# Designing an antibody Fv against a molybdopterin synthase sulfur carrier subunit

The target was the molybdopterin synthase sulfur carrier subunit from Puniceicoccus. The binder was an antibody Fv, made of heavy-chain and light-chain variable domains.

Target sequence: MNTVTILYFGLLKEEAGVTEETISTELTTVSALYHNRATEHEISFPENSLKFARNEVFCDQHERINHGDTVAFMPPMAGG

Starting design: VH: EVQLVQSGPELKKPGASVKVSCKASGYTFTLGVMNWVRQAPGQGLEWMGWINKYTGEPTYADDFKGRFVFSLDTSVSTAYLQISSLKAEDTAVYYCERRQKTSNWGQGTLVTVSS VL: DIQVTQSPSSLSASVGDRVTITCITSTDIEIIINWYQQKPGKVPKLLISGTSHLQPGVPSRFSGSGSGTDFTLTISSLQPEDVATYYCLQTPKPPRTFGQGTKVEIK

Here is the predicted structure of the unmutated complex.
Amino acid sequence: MNTVTILYFGLLKEEAGVTEETISTELTTVSALYHNRATEHEISFPENSLKFARNEVFCDQHERINHGDTVAFMPPMAGG
Amino acid sequence: EVQLVQSGPELKKPGASVKVSCKASGYTFTLGVMNWVRQAPGQGLEWMGWINKYTGEPTYADDFKGRFVFSLDTSVSTAYLQISSLKAEDTAVYYCERRQKTSNWGQGTLVTVSS
Amino acid sequence: DIQVTQSPSSLSASVGDRVTITCITSTDIEIIINWYQQKPGKVPKLLISGTSHLQPGVPSRFSGSGSGTDFTLTISSLQPEDVATYYCLQTPKPPRTFGQGTKVEIK
Repeated sequence: MNTVTILYFGLLKEEAGVTEETISTELTTVSALYHNRATEHEISFPENSLKFARNEVFCDQHERINHGDTVAFMPPMAGG
Repeated sequence: EVQLVQSGPELKKPGASVKVSCKASGYTFTLGVMNWVRQAPGQGLEWMGWINKYTGEPTYADDFKGRFVFSLDTSVSTAYLQISSLKAEDTAVYYCERRQKTSNWGQGTLVTVSS
Repeated sequence: DIQVTQSPSSLSASVGDRVTITCITSTDIEIIINWYQQKPGKVPKLLISGTSHLQPGVPSRFSGSGSGTDFTLTISSLQPEDVATYYCLQTPKPPRTFGQGTKVEIK
């Protein structure tokens, strides 16, 4: 059981309805964490359209998460 | 303000098809999913599934895999529920619903299937 | 699919009574329960999200709690305008499942 803080950036703030949340979870990867949160918040962005960071360092979706981590979900840049 | 406006009531015979529309306004249509919920007369709520408005990918509850099809027309900010080969037990009110910061429901569309 | 059993199916209580409605899920893994109110002839209204987060405009007499497989909606002091059918919805994992509903009446 790990306590993890999640930060939502850009349009993900609007989709999730929150900027930040802290959860306790048994999930162990950024990918699993994102799918769990996207399902709960009914977020439309597929994982492969996002960038991720763990403790302010960019990472890919396979990064393992640990107790006390802060994980950021960052949406695609607006095209234009 | 967010609004979901559904198409009007339908009276159909068994074996026909129906297409219910849900037109959205007041937010960026492609954000989130659109849920579909059924309520037969005097009965409880049933989650039918949702459609991801960004990807167009539907997810159906087991009882709704088959004759029920979700679709979108993003050019008019509208979600659709199509029911084919209508049966008497399809008689119900069908709701569209979105939940991001707030939960917003369409007004419901009564579909009546009667011989 | 996750099964949800809501109880009681109906109840009748006096104004001012404490009312408790329960949902039990078939699994304890990552379950979040939302609670909805549907008054006769009206569309459903979300009362509580995230198991315990009261929605804006919902009176503070409503509360949600629970963990594992057992979740409750509590009305601390029942009021006449609370006559409705209440539903829990299991989230986040699809397919999502509504409870069967609890009809609340004033006796």

The site on the target was rich in glutamate. It included helical stretches around E15 and E40, a loop running from E42 to P46, and a segment around L27. Numbering is sequential along each chain and follows no antibody scheme. All structures and binding effects described here were predicted by computation, and none was measured.

## Trial 1: heavy-chain Y54F

Heavy-chain Y54, in CDR-H2, lay against target S44, F45 and P46. The Y54F variant was predicted to perform on par with the starting design, which remained the current lead. Phenylalanine touched the same residues, suggesting that the hydroxyl added little.

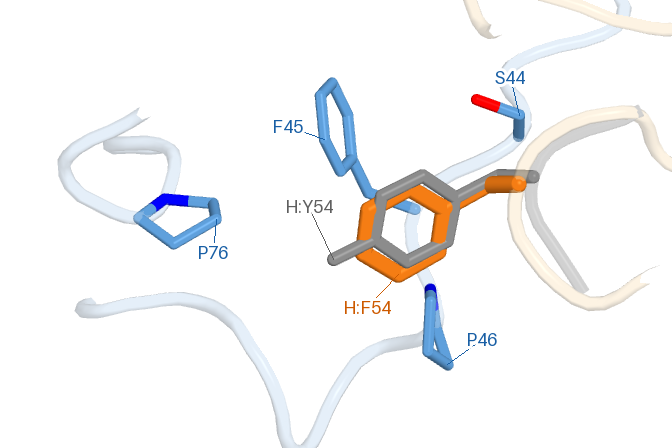
Heavy-chain Y54F, with the old side chain in gray, the new one in orange, and target S44, F45, P46 and P76 in blue. Here and below, any dashes link polar atoms that lie close in one sampled model; some don't hold up in repeat predictions, and the text doesn't count them.

## Trial 2: light-chain R96Q

Light-chain R96, in CDR-L3, rested on target E42, formed a salt bridge with it and hydrogen-bonded to the target T39 backbone. Following R96Q, predicted binding was far weaker. The variant could not be placed reliably on the target, so its contacts were unknown, but losing a positive charge beside E42 was a plausible cause.

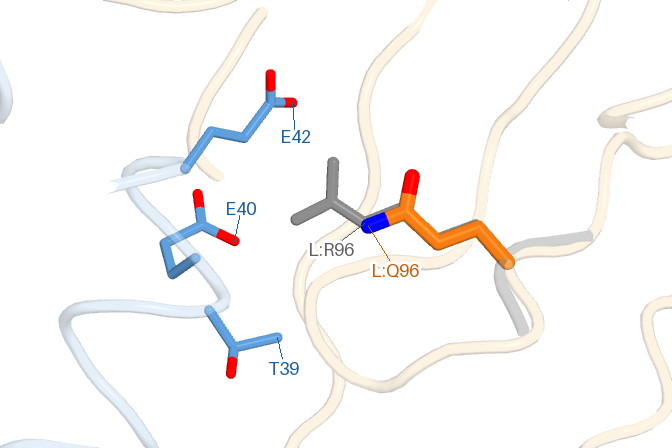
Light-chain R96Q, overlaid on the earlier design's pose, with target T39, E40 and E42.

## Trial 3: heavy-chain R99K

Heavy-chain R99, in CDR-H3, formed salt bridges with target E40 and E42 and a hydrogen bond to the E40 backbone. R99K was expected to leave the Fv binding more tightly, and the variant became the current lead. Lysine only grazed target E40, H41 and E42, so the contacts did not explain the gain.

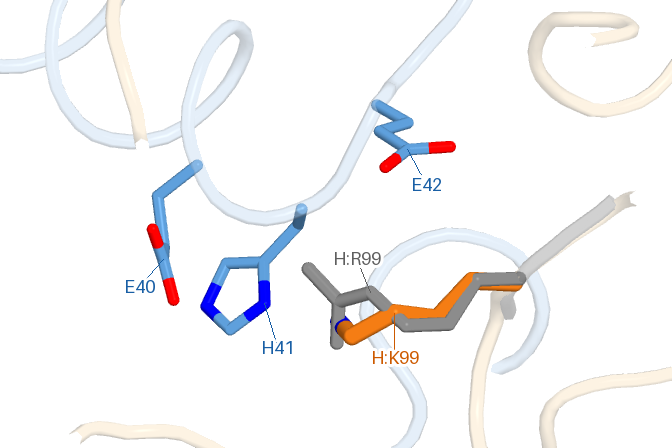
Heavy-chain R99K with target E40, H41 and E42.

## Trial 4: heavy-chain L31N

Heavy-chain L31, in CDR-H1, leaned on target L11, E14 and E15. With L31N, the Fv ranked below the current lead in predicted binding. Asparagine kept only the E15 contact, and heavy-chain Q100 lost its hydrogen bond to the target E42 backbone. The smaller, polar side chain probably covered this helix less well.

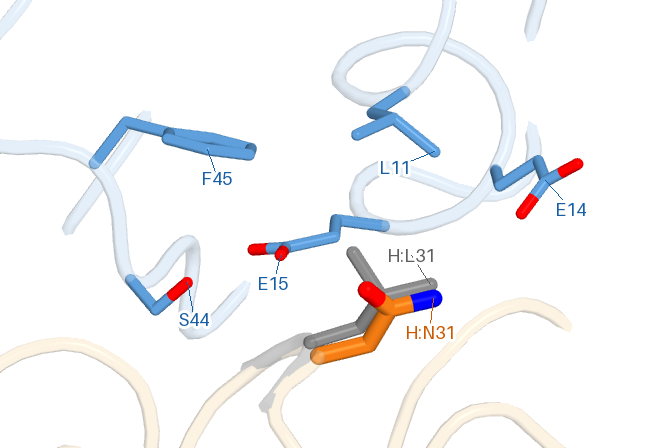
Heavy-chain L31N with target L11, E14, E15, S44 and F45.

## Trial 5: light-chain P94L

Light-chain P94, in CDR-L3, only brushed target T39 in the current lead. The P94L variant was predicted to perform better and was carried forward.

Leucine settled against T39, probably helped by its longer nonpolar side chain. Light-chain E30 gained contact with target T25, and light-chain R96 gained a hydrogen bond to the target E40 backbone. Meanwhile, light-chain P92 loosened from target T39 and E40, and heavy-chain Q100 lost its bond to the target E42 backbone, so a shift in fit may also have mattered.

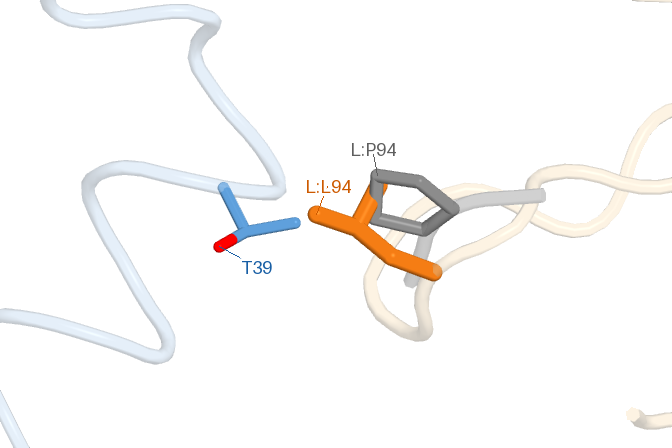
Light-chain P94L with target T39.

## Trial 6: heavy-chain V33A

Heavy-chain V33, in CDR-H1, sat against target E42. Following V33A, modelled binding was weaker than that of the current lead. Alanine made a backbone-to-backbone hydrogen bond with E42, which apparently did not make up for the packing that valine had supplied.

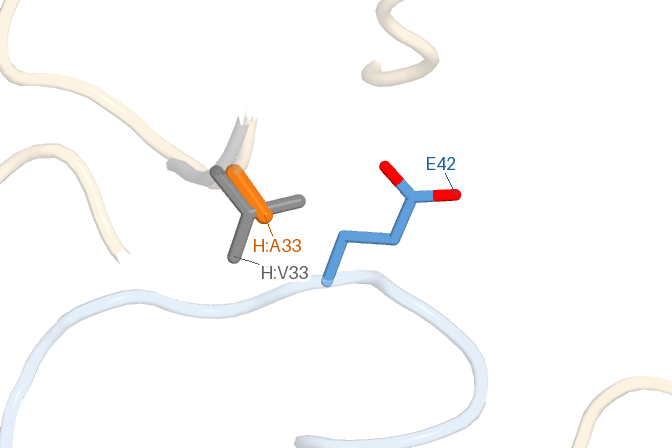
Heavy-chain V33A with target E42.

## Trial 7: light-chain I29K

Light-chain I29, in CDR-L1, had no consistent contact with the target. I29K was computed to tighten binding, and this variant became the current lead. Lysine formed a salt bridge with target E26, suggesting that a long, positively charged side chain suited this acidic part of the site.

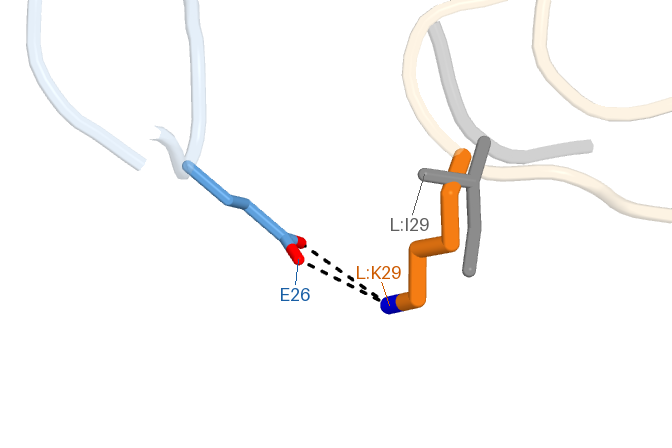
Light-chain I29K with target E26.

## Trial 8: heavy-chain N35H

Heavy-chain N35, in CDR-H1, hydrogen-bonded to target E42. With N35H, the Fv ranked far below the current lead in predicted binding. Histidine still bonded to E42 and also pressed against it. Among other shifts, light-chain K29 lost its salt bridge to target E26, and light-chain E30 lost contact with target T25. The larger ring may have crowded E42 and disturbed the wider fit.

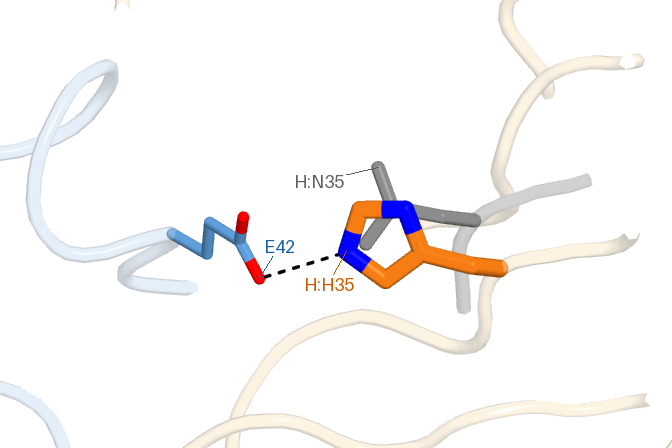
Heavy-chain N35H with target E42.

## Trial 9: heavy-chain W50E

Heavy-chain W50, in CDR-H2, lay across target T39 and E42. The W50E variant was predicted to perform far worse than the current lead, and no dependable model of its complex emerged. The replacement removed a broad aromatic surface and probably put a repulsive negative charge near E42.

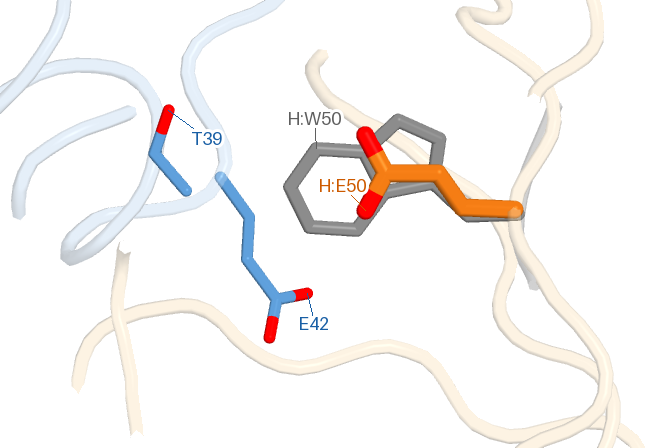
Heavy-chain W50E, overlaid on the earlier design's pose, with target T39 and E42.

## Trial 10: heavy-chain N52L

Heavy-chain N52, in CDR-H2, touched target S44 and hydrogen-bonded to its backbone. Following N52L, predicted binding was much weaker than that of the current lead. Leucine still touched S44 but could not make the hydrogen bond, which likely explained the drop. New hydrogen bonds from heavy-chain G32, V33 and Q100 to the target did not compensate.

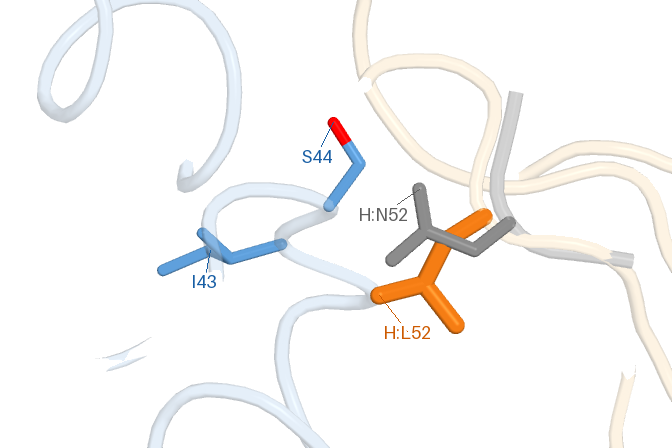
Heavy-chain N52L with target I43 and S44.

## Trial 11: heavy-chain V33Y

This replacement put tyrosine where heavy-chain V33 met target E42. V33Y was expected to leave the Fv binding less tightly than the current lead. Tyrosine reached both E42 and target I43, and the heavy-chain G32 backbone gained a hydrogen bond to target S44, but heavy-chain K101 lost contact with target G17. Since alanine had also fared worse, the position seemed to favor an intermediate size.

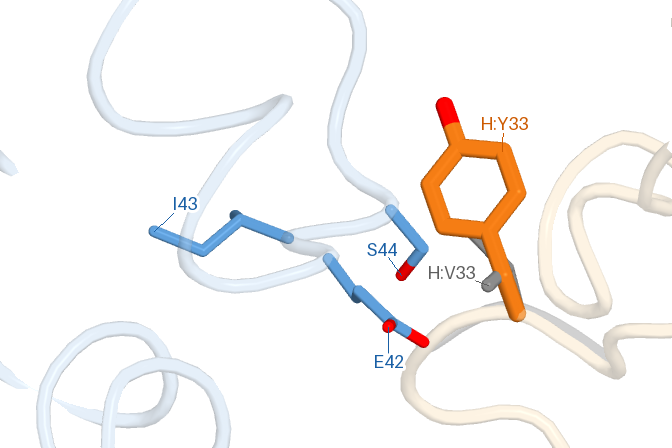
Heavy-chain V33Y with target E42, I43 and S44.

## Trial 12: light-chain P92S

Light-chain P92, in CDR-L3, made only glancing contact with target N36, T39 and E40. With P92S, the Fv ranked above the current lead in predicted binding and took its place. Serine merely skimmed N36 and T39, and heavy-chain K101 lost contact with target G17. The contacts did not account for the gain, though removing proline might have relaxed the loop.

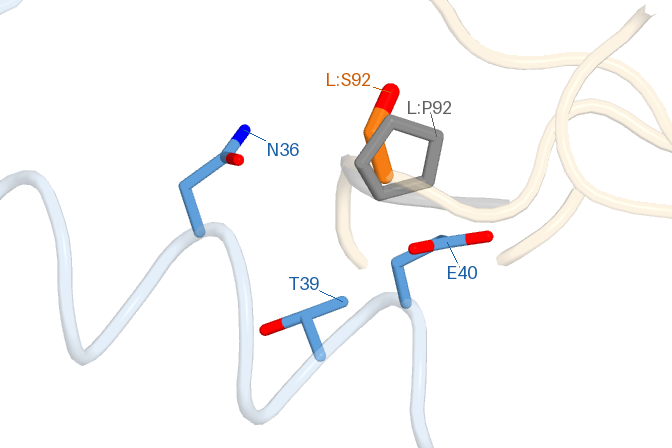
Light-chain P92S with target N36, T39 and E40.

## Trial 13: heavy-chain N35Y

Here tyrosine replaced heavy-chain N35, a hydrogen-bond partner of target E42. The N35Y variant was predicted to perform far worse than the current lead. Tyrosine kept a hydrogen bond to E42 and, along with heavy-chain K99, packed against it, while light-chain E30 lost contact with target L27. As with histidine, a ring was probably too bulky here.

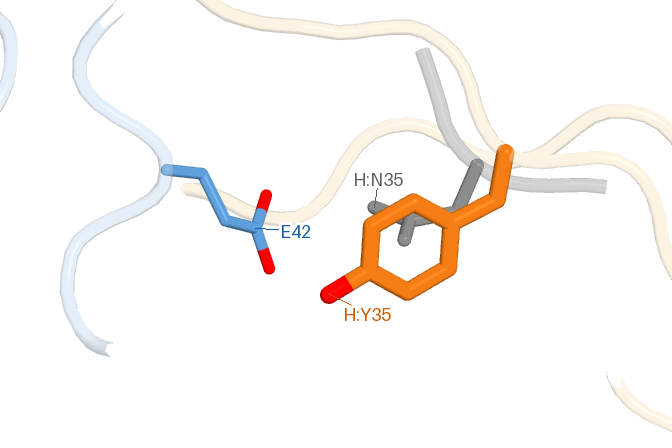
Heavy-chain N35Y with target E42.

## Trial 14: light-chain R96V

Light-chain R96 held target E42 through packing and a salt bridge, and hydrogen-bonded to the backbone of target T39 and E40. Following R96V, modelled binding was weaker than that of the current lead. Valine made no lasting target contact, although heavy-chain L31 and K99 gained contact with target L11 and E42, respectively. As with glutamine, the loss of arginine's charge and reach was the likely cost.

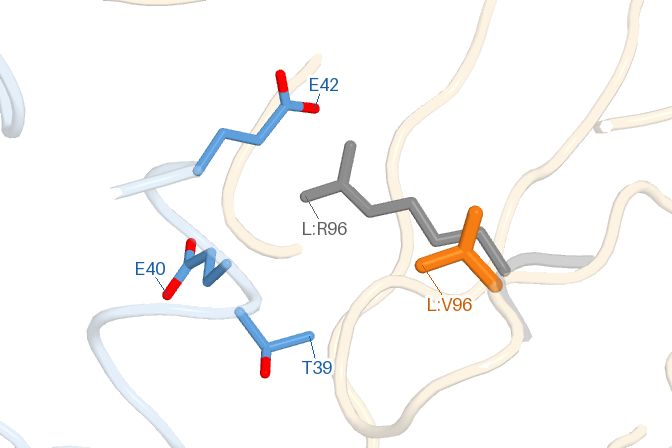
Light-chain R96V with target T39, E40 and E42.

## Trial 15: heavy-chain N52I

Isoleucine replaced heavy-chain N52, which rested on target S44 and hydrogen-bonded to its backbone. N52I was computed to leave the Fv binding far less tightly than the current lead. Like leucine, isoleucine kept the contact but lost the bond, again suggesting that the polar amide mattered.

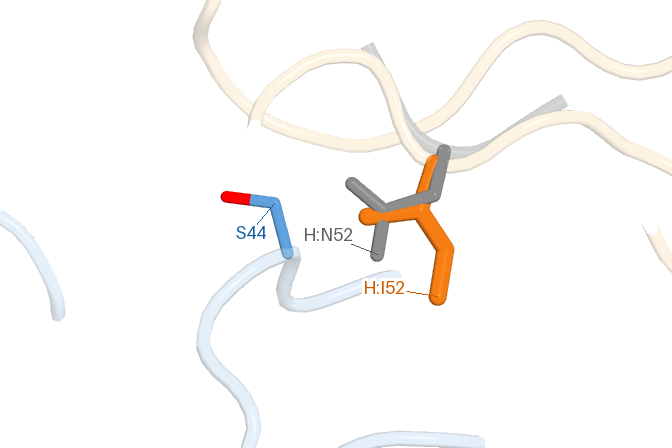
Heavy-chain N52I with target S44.

## Final design

The best design came from trial 12 and combined heavy-chain R99K with light-chain I29K, P92S and P94L. Its predicted binding was far better than that of the starting design, and its interface was modelled with confidence.

Final sequence: VH: EVQLVQSGPELKKPGASVKVSCKASGYTFTLGVMNWVRQAPGQGLEWMGWINKYTGEPTYADDFKGRFVFSLDTSVSTAYLQISSLKAEDTAVYYCERKQKTSNWGQGTLVTVSS VL: DIQVTQSPSSLSASVGDRVTITCITSTDKEIIINWYQQKPGKVPKLLISGTSHLQPGVPSRFSGSGSGTDFTLTISSLQPEDVATYYCLQTSKLPRTFGQGTKVEIK

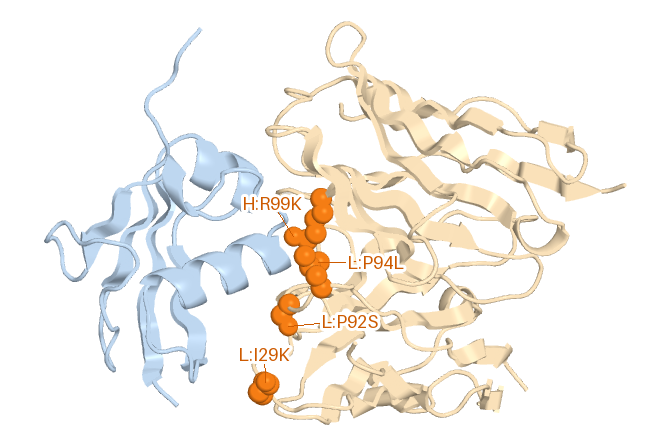
The final complex, with the target in pale blue, the binder in pale orange, and side chains that differ from the start as orange spheres.

## What this target wanted from a binder

The predictions favored a closely fitted setting for target E42: a long, positive side chain at light-chain R96, a compact hydrogen-bond donor at heavy-chain N35, a large aromatic at heavy-chain W50 and a modest nonpolar group at heavy-chain V33. Along the target S44 to P46 loop, they favored an amide at heavy-chain N52 and accepted either tyrosine or phenylalanine at heavy-chain position 54.

Leucine was preferred at heavy-chain position 31, against target E15, and at light-chain position 94, against target T39. Lysine was favored at light-chain position 29, although its salt bridge to target E26 was not a steady feature of the final model. Heavy-chain K99 and light-chain S92 were also favored, for reasons the contacts left unclear.

The predictions argued against rings at heavy-chain position 35, branched nonpolar residues at heavy-chain position 52, and much smaller or larger residues at heavy-chain position 33. They also disfavored making the surroundings of target E42 more negative, whether by replacing light-chain R96 with a neutral residue or heavy-chain W50 with an acidic one.